# Substitutions in a minibinder against an Elusimicrobiaceae carrier domain

The target was a carrier domain-containing protein from Elusimicrobiaceae.

Target sequence: MQQQTIDEIKTLIAENIDLGGNDVSGFGAEDAIFGDSGLCLDSLDAVELIMLLQKKYGILIENMQQGREVFKTMGTLADYIEKNRKK

Starting minibinder: MEEIKKKIYKALDKLGKKYPEERDFIKKELEENPSLFEFAEFLVEFGEEEDPESIVAALLLMAYFKKNGLEDAKEGKKKARELIEFLKKEKENQ

The predicted pose of the binder on its target:
């Protein structure tokens, strides 16, 4: 279910990525992951997130060629993970 | 694709002025794993990052994580940010 996957991603981010005092509790399916709004992750945080997702769900970096749509929001990321997860 | 490759290699040449080992590491990883250029293309499209300095640092971090895992993530990110700052200073001095 998308919301369960969103909650898992939020936990993964909160436990591993330094958000500079921000917290993930208010983020839902429609919130942006990167850029000037939403989680506001920079490119280095993006690399870490991608590797964490690969470790947790078995997603390969080479399979993220649709990256703009996949990482648009928490919801699109969760949908991608549900469709492509190996574990 | 060809334009981002030129930008990346140009930034790597600048990086080598102070960080030759990091330059060589990234160049080797790009040669062994050409799919990393697709990752760079993803970063440009996804994050609106057209800045080759940030892309080179992200590639360093990706290669670092593939080789060493995530156990030293803070150290890897600290090094990557250091490279970004160096490359941005080199750009401003041109």
């Amino acid at each position: 279910m998308q919301q369960q996957t969103i909650d898992e991603i939020k936990t993964l981010i909160a436990e591993n990525i330094d958000l500079g005092g921000n917290d993930v509790s208010g983020f839902g399916a429609e919130d942006a992951i990167f850029g000037d709004s939403g989680l506001c992750l920079d490119s280095l945080d993006a690399v870490e997130l991608i590797m964490l997702l690969q470790k947790k769900y078995g997603i390969l970096i080479e399979n993220m060629q649709q990256g703009r749509e996949v990482f648009k929001t928490m919801g699109t990321l969760a949908d991608y993970i549900e469709k492509n997860r190996k574990k | 694709m060809e334009e981002i490759k030129k930008k990346i290699y140009k930034a790597l040449d600048k990086l080598g002025k102070k960080y030759p080992e990091e330059r060589d590491f990234i160049k080797k990883e790009l040669e062994e794993n050409p799919s990393l250029f697709e990752f760079a293309e993803f970063l440009v499209e996804f994050g609106e990052e057209e800045d080759p300095e940030s892309i080179v640092a992200a590639l360093l971090l990706m290669a670092y994580f593939k080789k060493n895992g995530l156990e030293d993530a803070k150290e890897g990110k600290k090094k990557a940010r250091e490279l970004i700052e160096f490359l941005k200073k080199e750009k401003e001095n041109q």

All structures were computer models, and all effects on binding were predicted from them rather than measured.

## 1. F46W/E48F/I84V

F46W/E48F/I84V left predicted binding about the same. On binder helix 3, F46 had rested against target F34 and F71, and the larger W46 also reached G67 and R68. The binder's loop residue E48 had only grazed the target, whereas F48 lay against target F34, D42, S43 and A46.

Losses may have offset these gains: the shorter V84 on helix 5 no longer held target L44, and binder F42 and E49 lost target I50 and S43, respectively. The starting design remained the current lead.

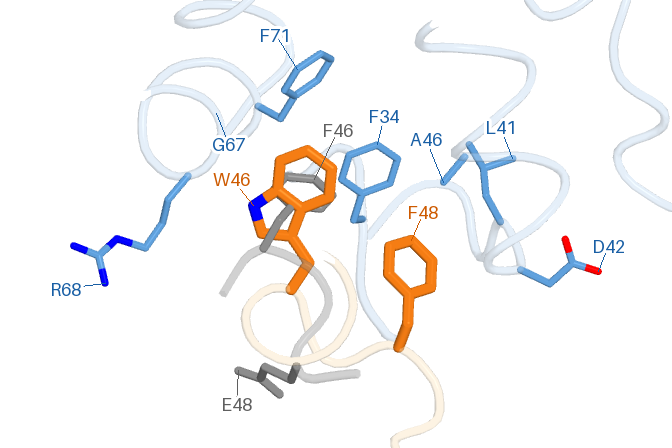
F46W/E48F near target F34, D42, A46 and F71, with old side chains gray, new ones orange and target residues blue. Dashes in these pictures mark polar contacts in a single prediction; only those that persist from model to model count as bonds in the text.

## 2. F42Y/E45K

With F42Y/E45K, predicted binding stayed put. Both positions lay on binder helix 3. Tyrosine, which adds a hydroxyl to the ring, kept F42's contacts with target G67 and F71 but lost I50. E45 had made a backbone hydrogen bond with target R68, while K45 found no lasting partner, perhaps because both lysine and arginine are positive. The mutant was not kept.

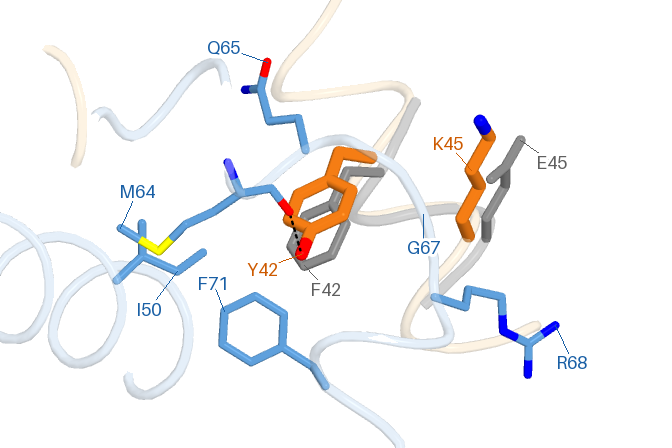
F42Y/E45K near target I50, G67, R68 and F71.

## 3. E49I/L61F/L70I

The likely effect of E49I/L61F/L70I was that binding became neither stronger nor weaker. In the binder's loops, I49 touched target S43 as E49 had, and I70 kept target L52 while trading M51 for K55. On helix 4, F61 retained leucine's contacts with target L44 and V47 and added E48, but binder F65 lost target V47. These hydrophobic side chains seemed mostly to redistribute the packing, and the current lead stood.

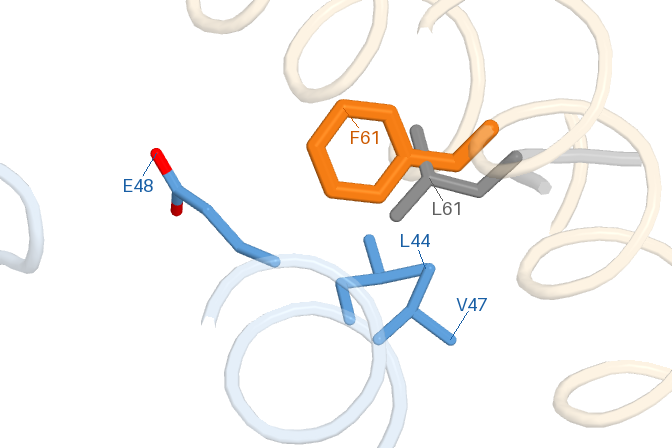
L61F beside target L44, V47 and E48.

## 4. E48R/A73M

Against the target, E48R/A73M made for an essentially unchanged binder in the predictions. The binder's R48 reached target C40 but gained no salt bridge from its reversed charge. On helix 5, A73 had barely reached target E48, and the longer M73 leaned on both E48 and L52.

Other contacts came and went: binder F42 gained target F34, binder F46 lost target F71, and binder E49 approached the like-charged target D42. Neither substitution was kept.

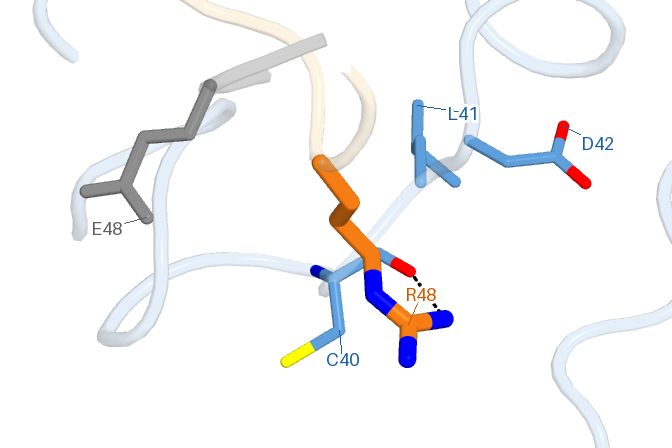
E48R near target C40, L41 and D42, with the old binder laid onto the new pose.

## 5. F46Y/A73P

F46Y/A73P left modelled binding roughly where it was. The binder's Y46 lay against target R68, giving up the aromatic partners of F46, target F34 and F71. P73 made fuller contact with target E48 than alanine had. Binder F42 lost target I50, while several contacts formed with polar target residues, possibly in compensation. The starting design was still the current lead.

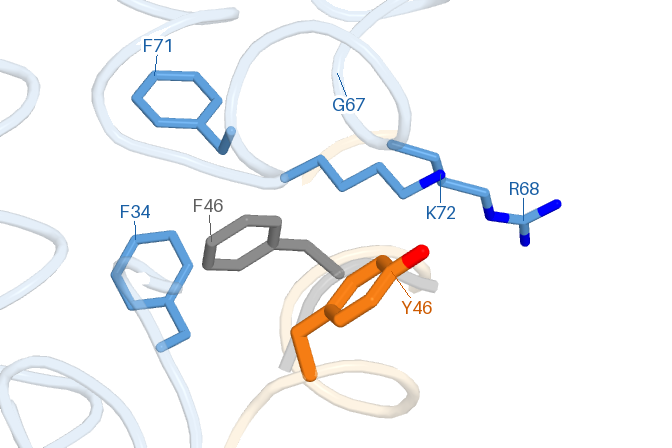
F46Y among target F34, R68 and F71.

## 6. E38L/K77R

For E38L/K77R, predicted binding held about steady, though the result was uncertain. E38 on binder helix 3 had only brushed target E62, while K77 on helix 5 had formed salt bridges with target D45 and E48. Arginine preserves that positive charge, but neither new side chain could be placed reliably, so the contacts offered no explanation. The mutant was set aside.

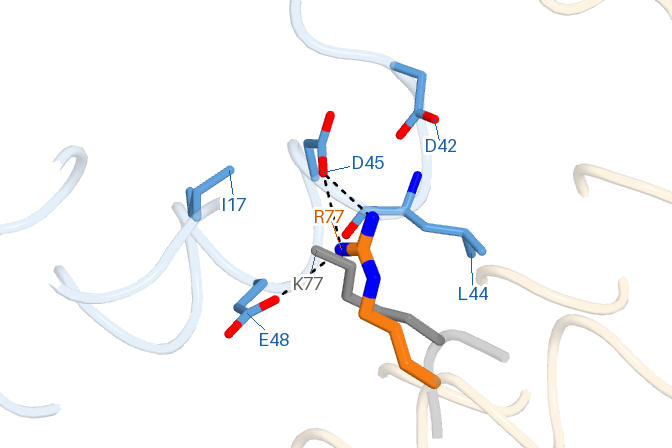
K77R near target D42, D45 and E48.

## 7. F46I/G47T

The expected effect of F46I/G47T was that binding became much stronger. At the end of binder helix 3, I46 kept phenylalanine's contacts with target F34 and F71 using a smaller, branched side chain. G47 had made no stable contact, whereas T47 also settled against target F34. Binder L43 gained target V47, and binder E49 lost target S43.

Less bulk at 46 and a small side chain at 47 may have seated the helix better, although neither substitution was tested alone. This mutant became the current lead.

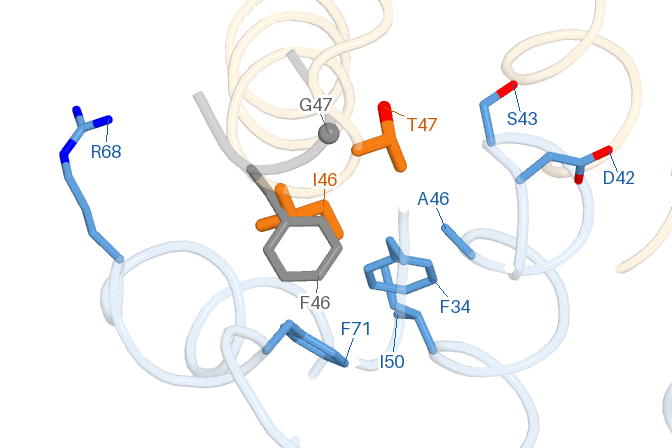
F46I/G47T near target F34, S43, A46 and F71.

## 8. A73K/I84L

A73K/I84L made for a better predicted binder. On binder helix 5, where A73 had scarcely touched the target, the long, positive K73 formed a salt bridge with target E48 and a hydrogen bond with N16. L84 only skimmed target L44, against which I84 had packed.

Binder K77 lost its salt bridge with target D45 but bonded to the backbone of N16, and binder E45 bonded to the backbone of target G67. The new polar contacts may together have outweighed the losses. Both substitutions were carried forward.

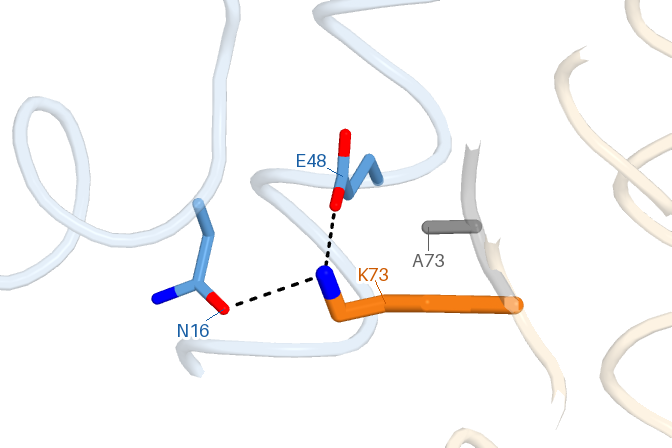
A73K beside target N16 and E48.

## 9. F39L/F42Y

F39L/F42Y greatly weakened predicted binding. On binder helix 3, F39 had covered target V47, I50 and E62, but the smaller L39 made no consistent contact. F42 had touched target I50, I61, E62, M64 and F71. Y42 kept only M64 among these, shifting toward R68 and hydrogen bonding to the G67 backbone. Binder E45 exchanged its bonds to the target backbone for a salt bridge with R68.

Uncovering the hydrophobic surface around target I50 was a plausible cause. Because F42Y had been tolerated in mutant 2, suspicion fell on F39L or the combination, though the background also differed. The current lead was retained.

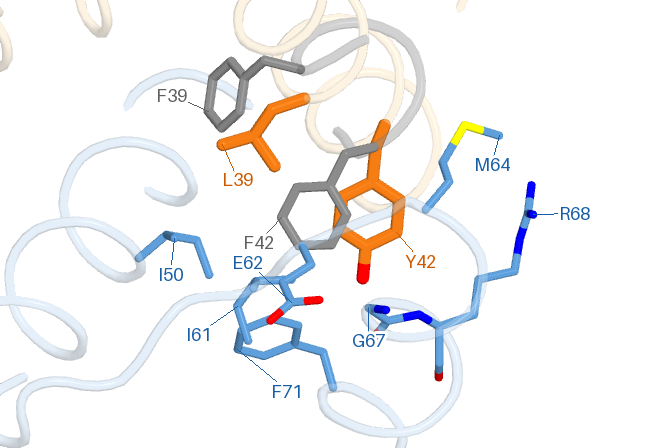
F39L/F42Y near target I50, I61, E62, M64 and G67.

## 10. M1S/M62K

With M1S/M62K, predicted binding went up. Neither methionine nor serine at the binder's N-terminus held on to the target. On helix 4, M62 had lain against target V47, M51 and E62, whereas K62 only grazed V47 and M51. These contacts did not explain the gain, although a positive charge near the acidic target E62 might have helped. The mutant became the current lead.

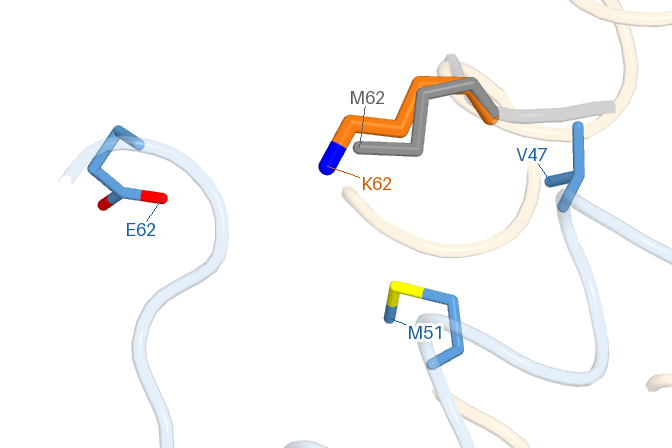
M62K near target V47, M51 and E62.

## 11. T47E/A57I

The likely effect of T47E/A57I was that binding became weaker. The binder's E47 kept threonine's contact with target F34 and added a hydrogen bond to S43. On helix 4, I57 touched target L44 just as alanine had. However, binder L43 lost target V47, and binder A80 lost target L44.

The larger side chains may have crowded out neighboring packing, and glutamate also brought negative charge to an acidic region of the target. Both substitutions were dropped.

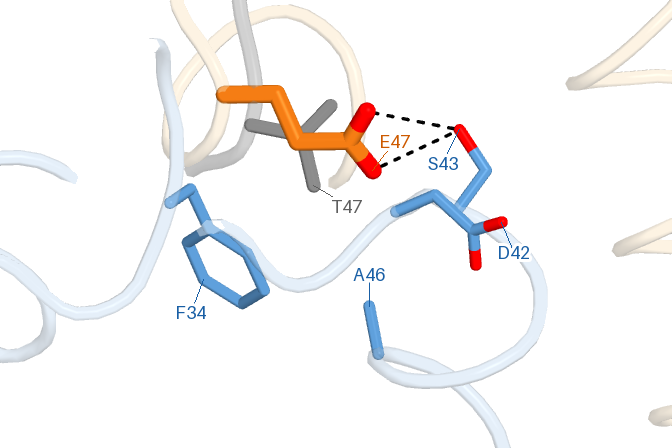
T47E near target F34, D42, S43 and A46.

## 12. L43I/K73A

L43I/K73A made for a binder of about the same predicted strength. On binder helix 3, I43 kept leucine's contact with target V47 and added S43 and A46, while binder T47 and E49 gained hydrogen bonds to target S43. Returning to A73 removed the bonds to target N16 and E48.

Either the gains balanced that loss or K73 mattered less than its contacts suggested. The current lead kept L43 and K73.

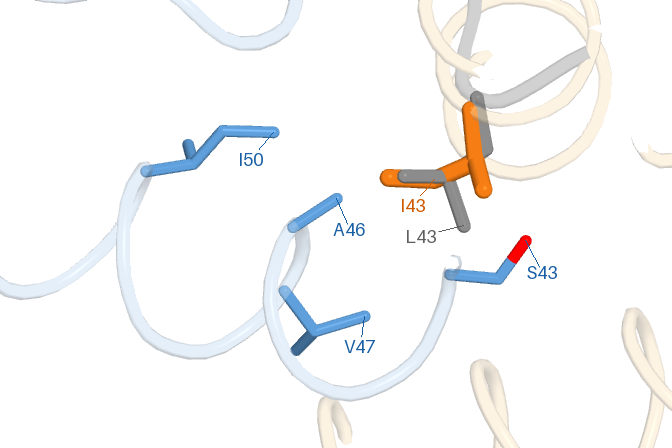
L43I beside target S43, A46, V47 and I50.

## 13. E45Y/L61Y

E45Y/L61Y sharply weakened modelled binding. The binder's E45 had hydrogen bonded to the backbone of target G67 and R68, whereas Y45 merely rested against M64 and R68. Y61 kept leucine's contacts with target L44 and V47 and reached E48. Binder K77 lost its bond to the target N16 backbone and its packing against E48.

F61 had made the same contacts as Y61 without evident harm in mutant 3, and losing E45 had been tolerated in mutant 2. The cost may therefore have come from a hydroxyl beside hydrophobic surface, or from backbone bonds that mattered more in this later design. The mutant was not kept.

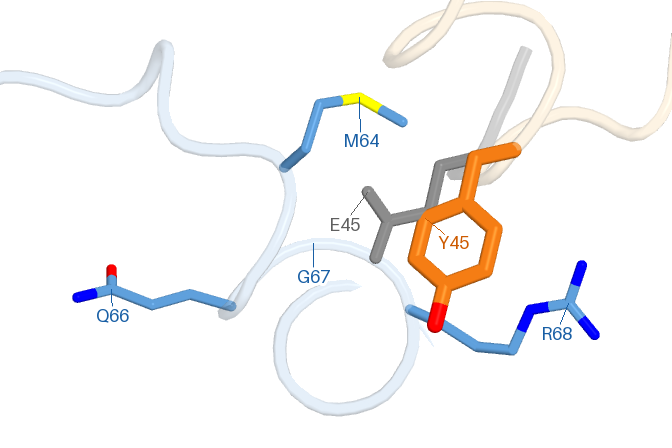
E45Y near target M64, G67 and R68.

## 14. F39W/R81F

With F39W/R81F, predicted binding fell steeply. The binder's bulkier W39 kept target I50 but exchanged V47 for I61, and its neighbor F42 lost target I50 and I61. On helix 5, R81 had formed salt bridges with target D42 and D45 while lying against L44. The uncharged F81 lost those bridges and hardly reached L44.

Disturbed hydrophobic packing, lost charge pairing or both could have been responsible. The current lead was unchanged.

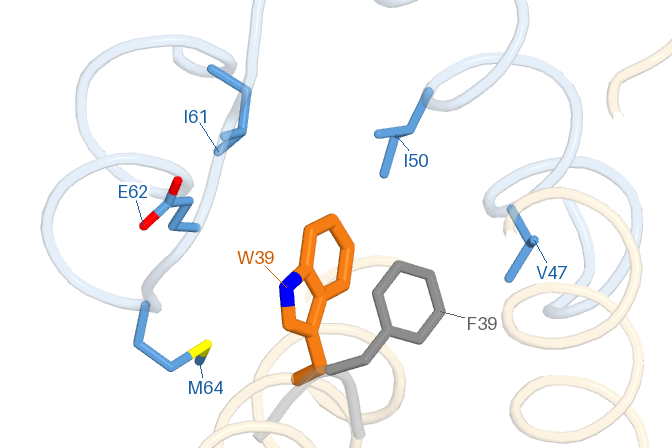
F39W near target V47, I50 and I61.

## 15. E38D/K66M/L70T

The expected effect of E38D/K66M/L70T was that binding became stronger. The binder's loop residue L70 had touched target M51. T70, which offers both a methyl and a hydroxyl, kept that contact and added packing and a hydrogen bond with target K55. Binder D38 just brushed target N63, where E38 had had no regular partner, and neither residue at binder position 66 engaged the target.

T70 offered the clearest explanation, but its effect was not isolated. All three substitutions entered the current lead.

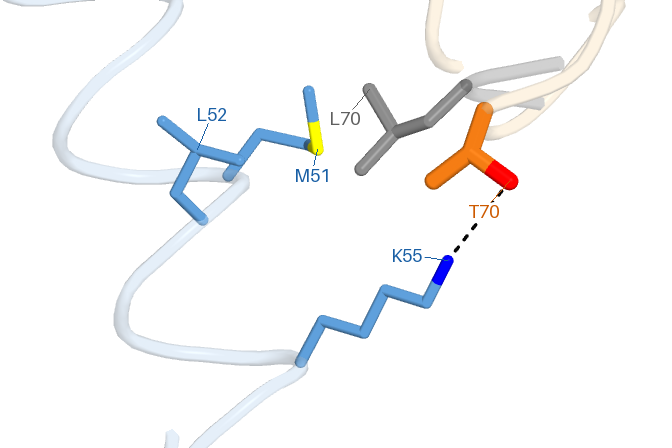
L70T beside target M51, L52 and K55.

## 16. F42E/T47L

F42E/T47L made for a far worse predicted binder. The binder's F42 had lain against target I50, E62, N63 and M64. E42 lost these, instead touching I61 and bonding to the G67 backbone. L47 kept threonine's contact with target F34 and added S43 and A46, but binder L43 lost target V47, as it had in the mutant carrying E47. Binder E45 also lost its bond to the target R68 backbone.

Glutamate probably suited the partly hydrophobic site poorly, and leucine may have been too large at 47. Neither was kept.

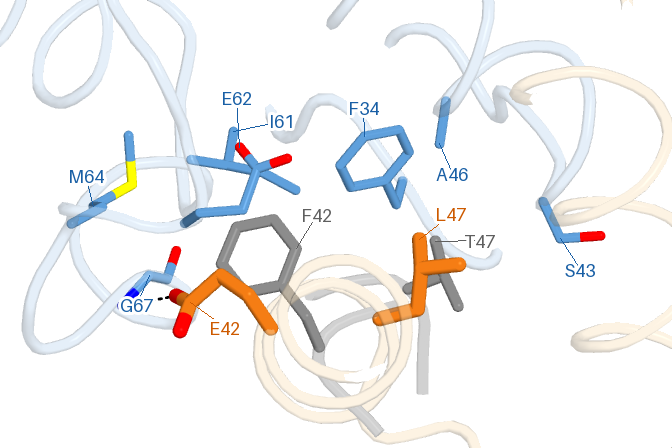
F42E/T47L near target F34, S43, A46, I61, M64 and G67.

## The final design

The best design overall was mutant 15, which carried M1S/E38D/F46I/G47T/M62K/K66M/L70T/A73K/I84L. It was predicted to bind far better than the starting design, and its interface was modelled with confidence. In that model, binder K62 formed a salt bridge with target E62, a possible reason for the gain in mutant 10.

Final sequence: SEEIKKKIYKALDKLGKKYPEERDFIKKELEENPSLFDFAEFLVEITEEEDPESIVAALLLKAYFMKNGTEDKKEGKKKARELLEFLKKEKENQ

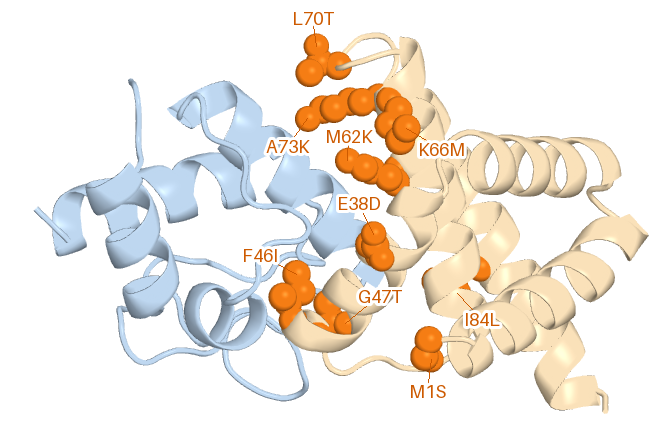
The final complex, with the target pale blue, the binder pale orange and side chains that differ from the start as orange spheres.

## What the predictions favor

The predictions favored hydrophobic side chains of fitting size across the center of the interface. Binder F39 and F42 covered the surface around target I50, while L43, L61 and F65 met target V47. Binder A57, L61, A80 and L84 surrounded target L44. Near target F34 and F71, the largest gain came from a branched aliphatic residue at binder position 46 paired with a small threonine at 47.

Around this core, the predictions favored complementary charges and hydrogen bonds. Binder R81 paired with target D42 and D45, binder K73 and K77 with target E48 and N16, and binder K62 with target E62. Binder E45 bonded to the target R68 backbone, and binder T70 to target K55.

The changes to avoid, each seen only alongside another substitution, were resizing the binder's F39, placing a charge at 42, enlarging T47, putting tyrosines at 45 and 61, and removing the charge of R81. Extra contacts from a larger side chain often brought no predicted benefit when neighboring residues lost their own.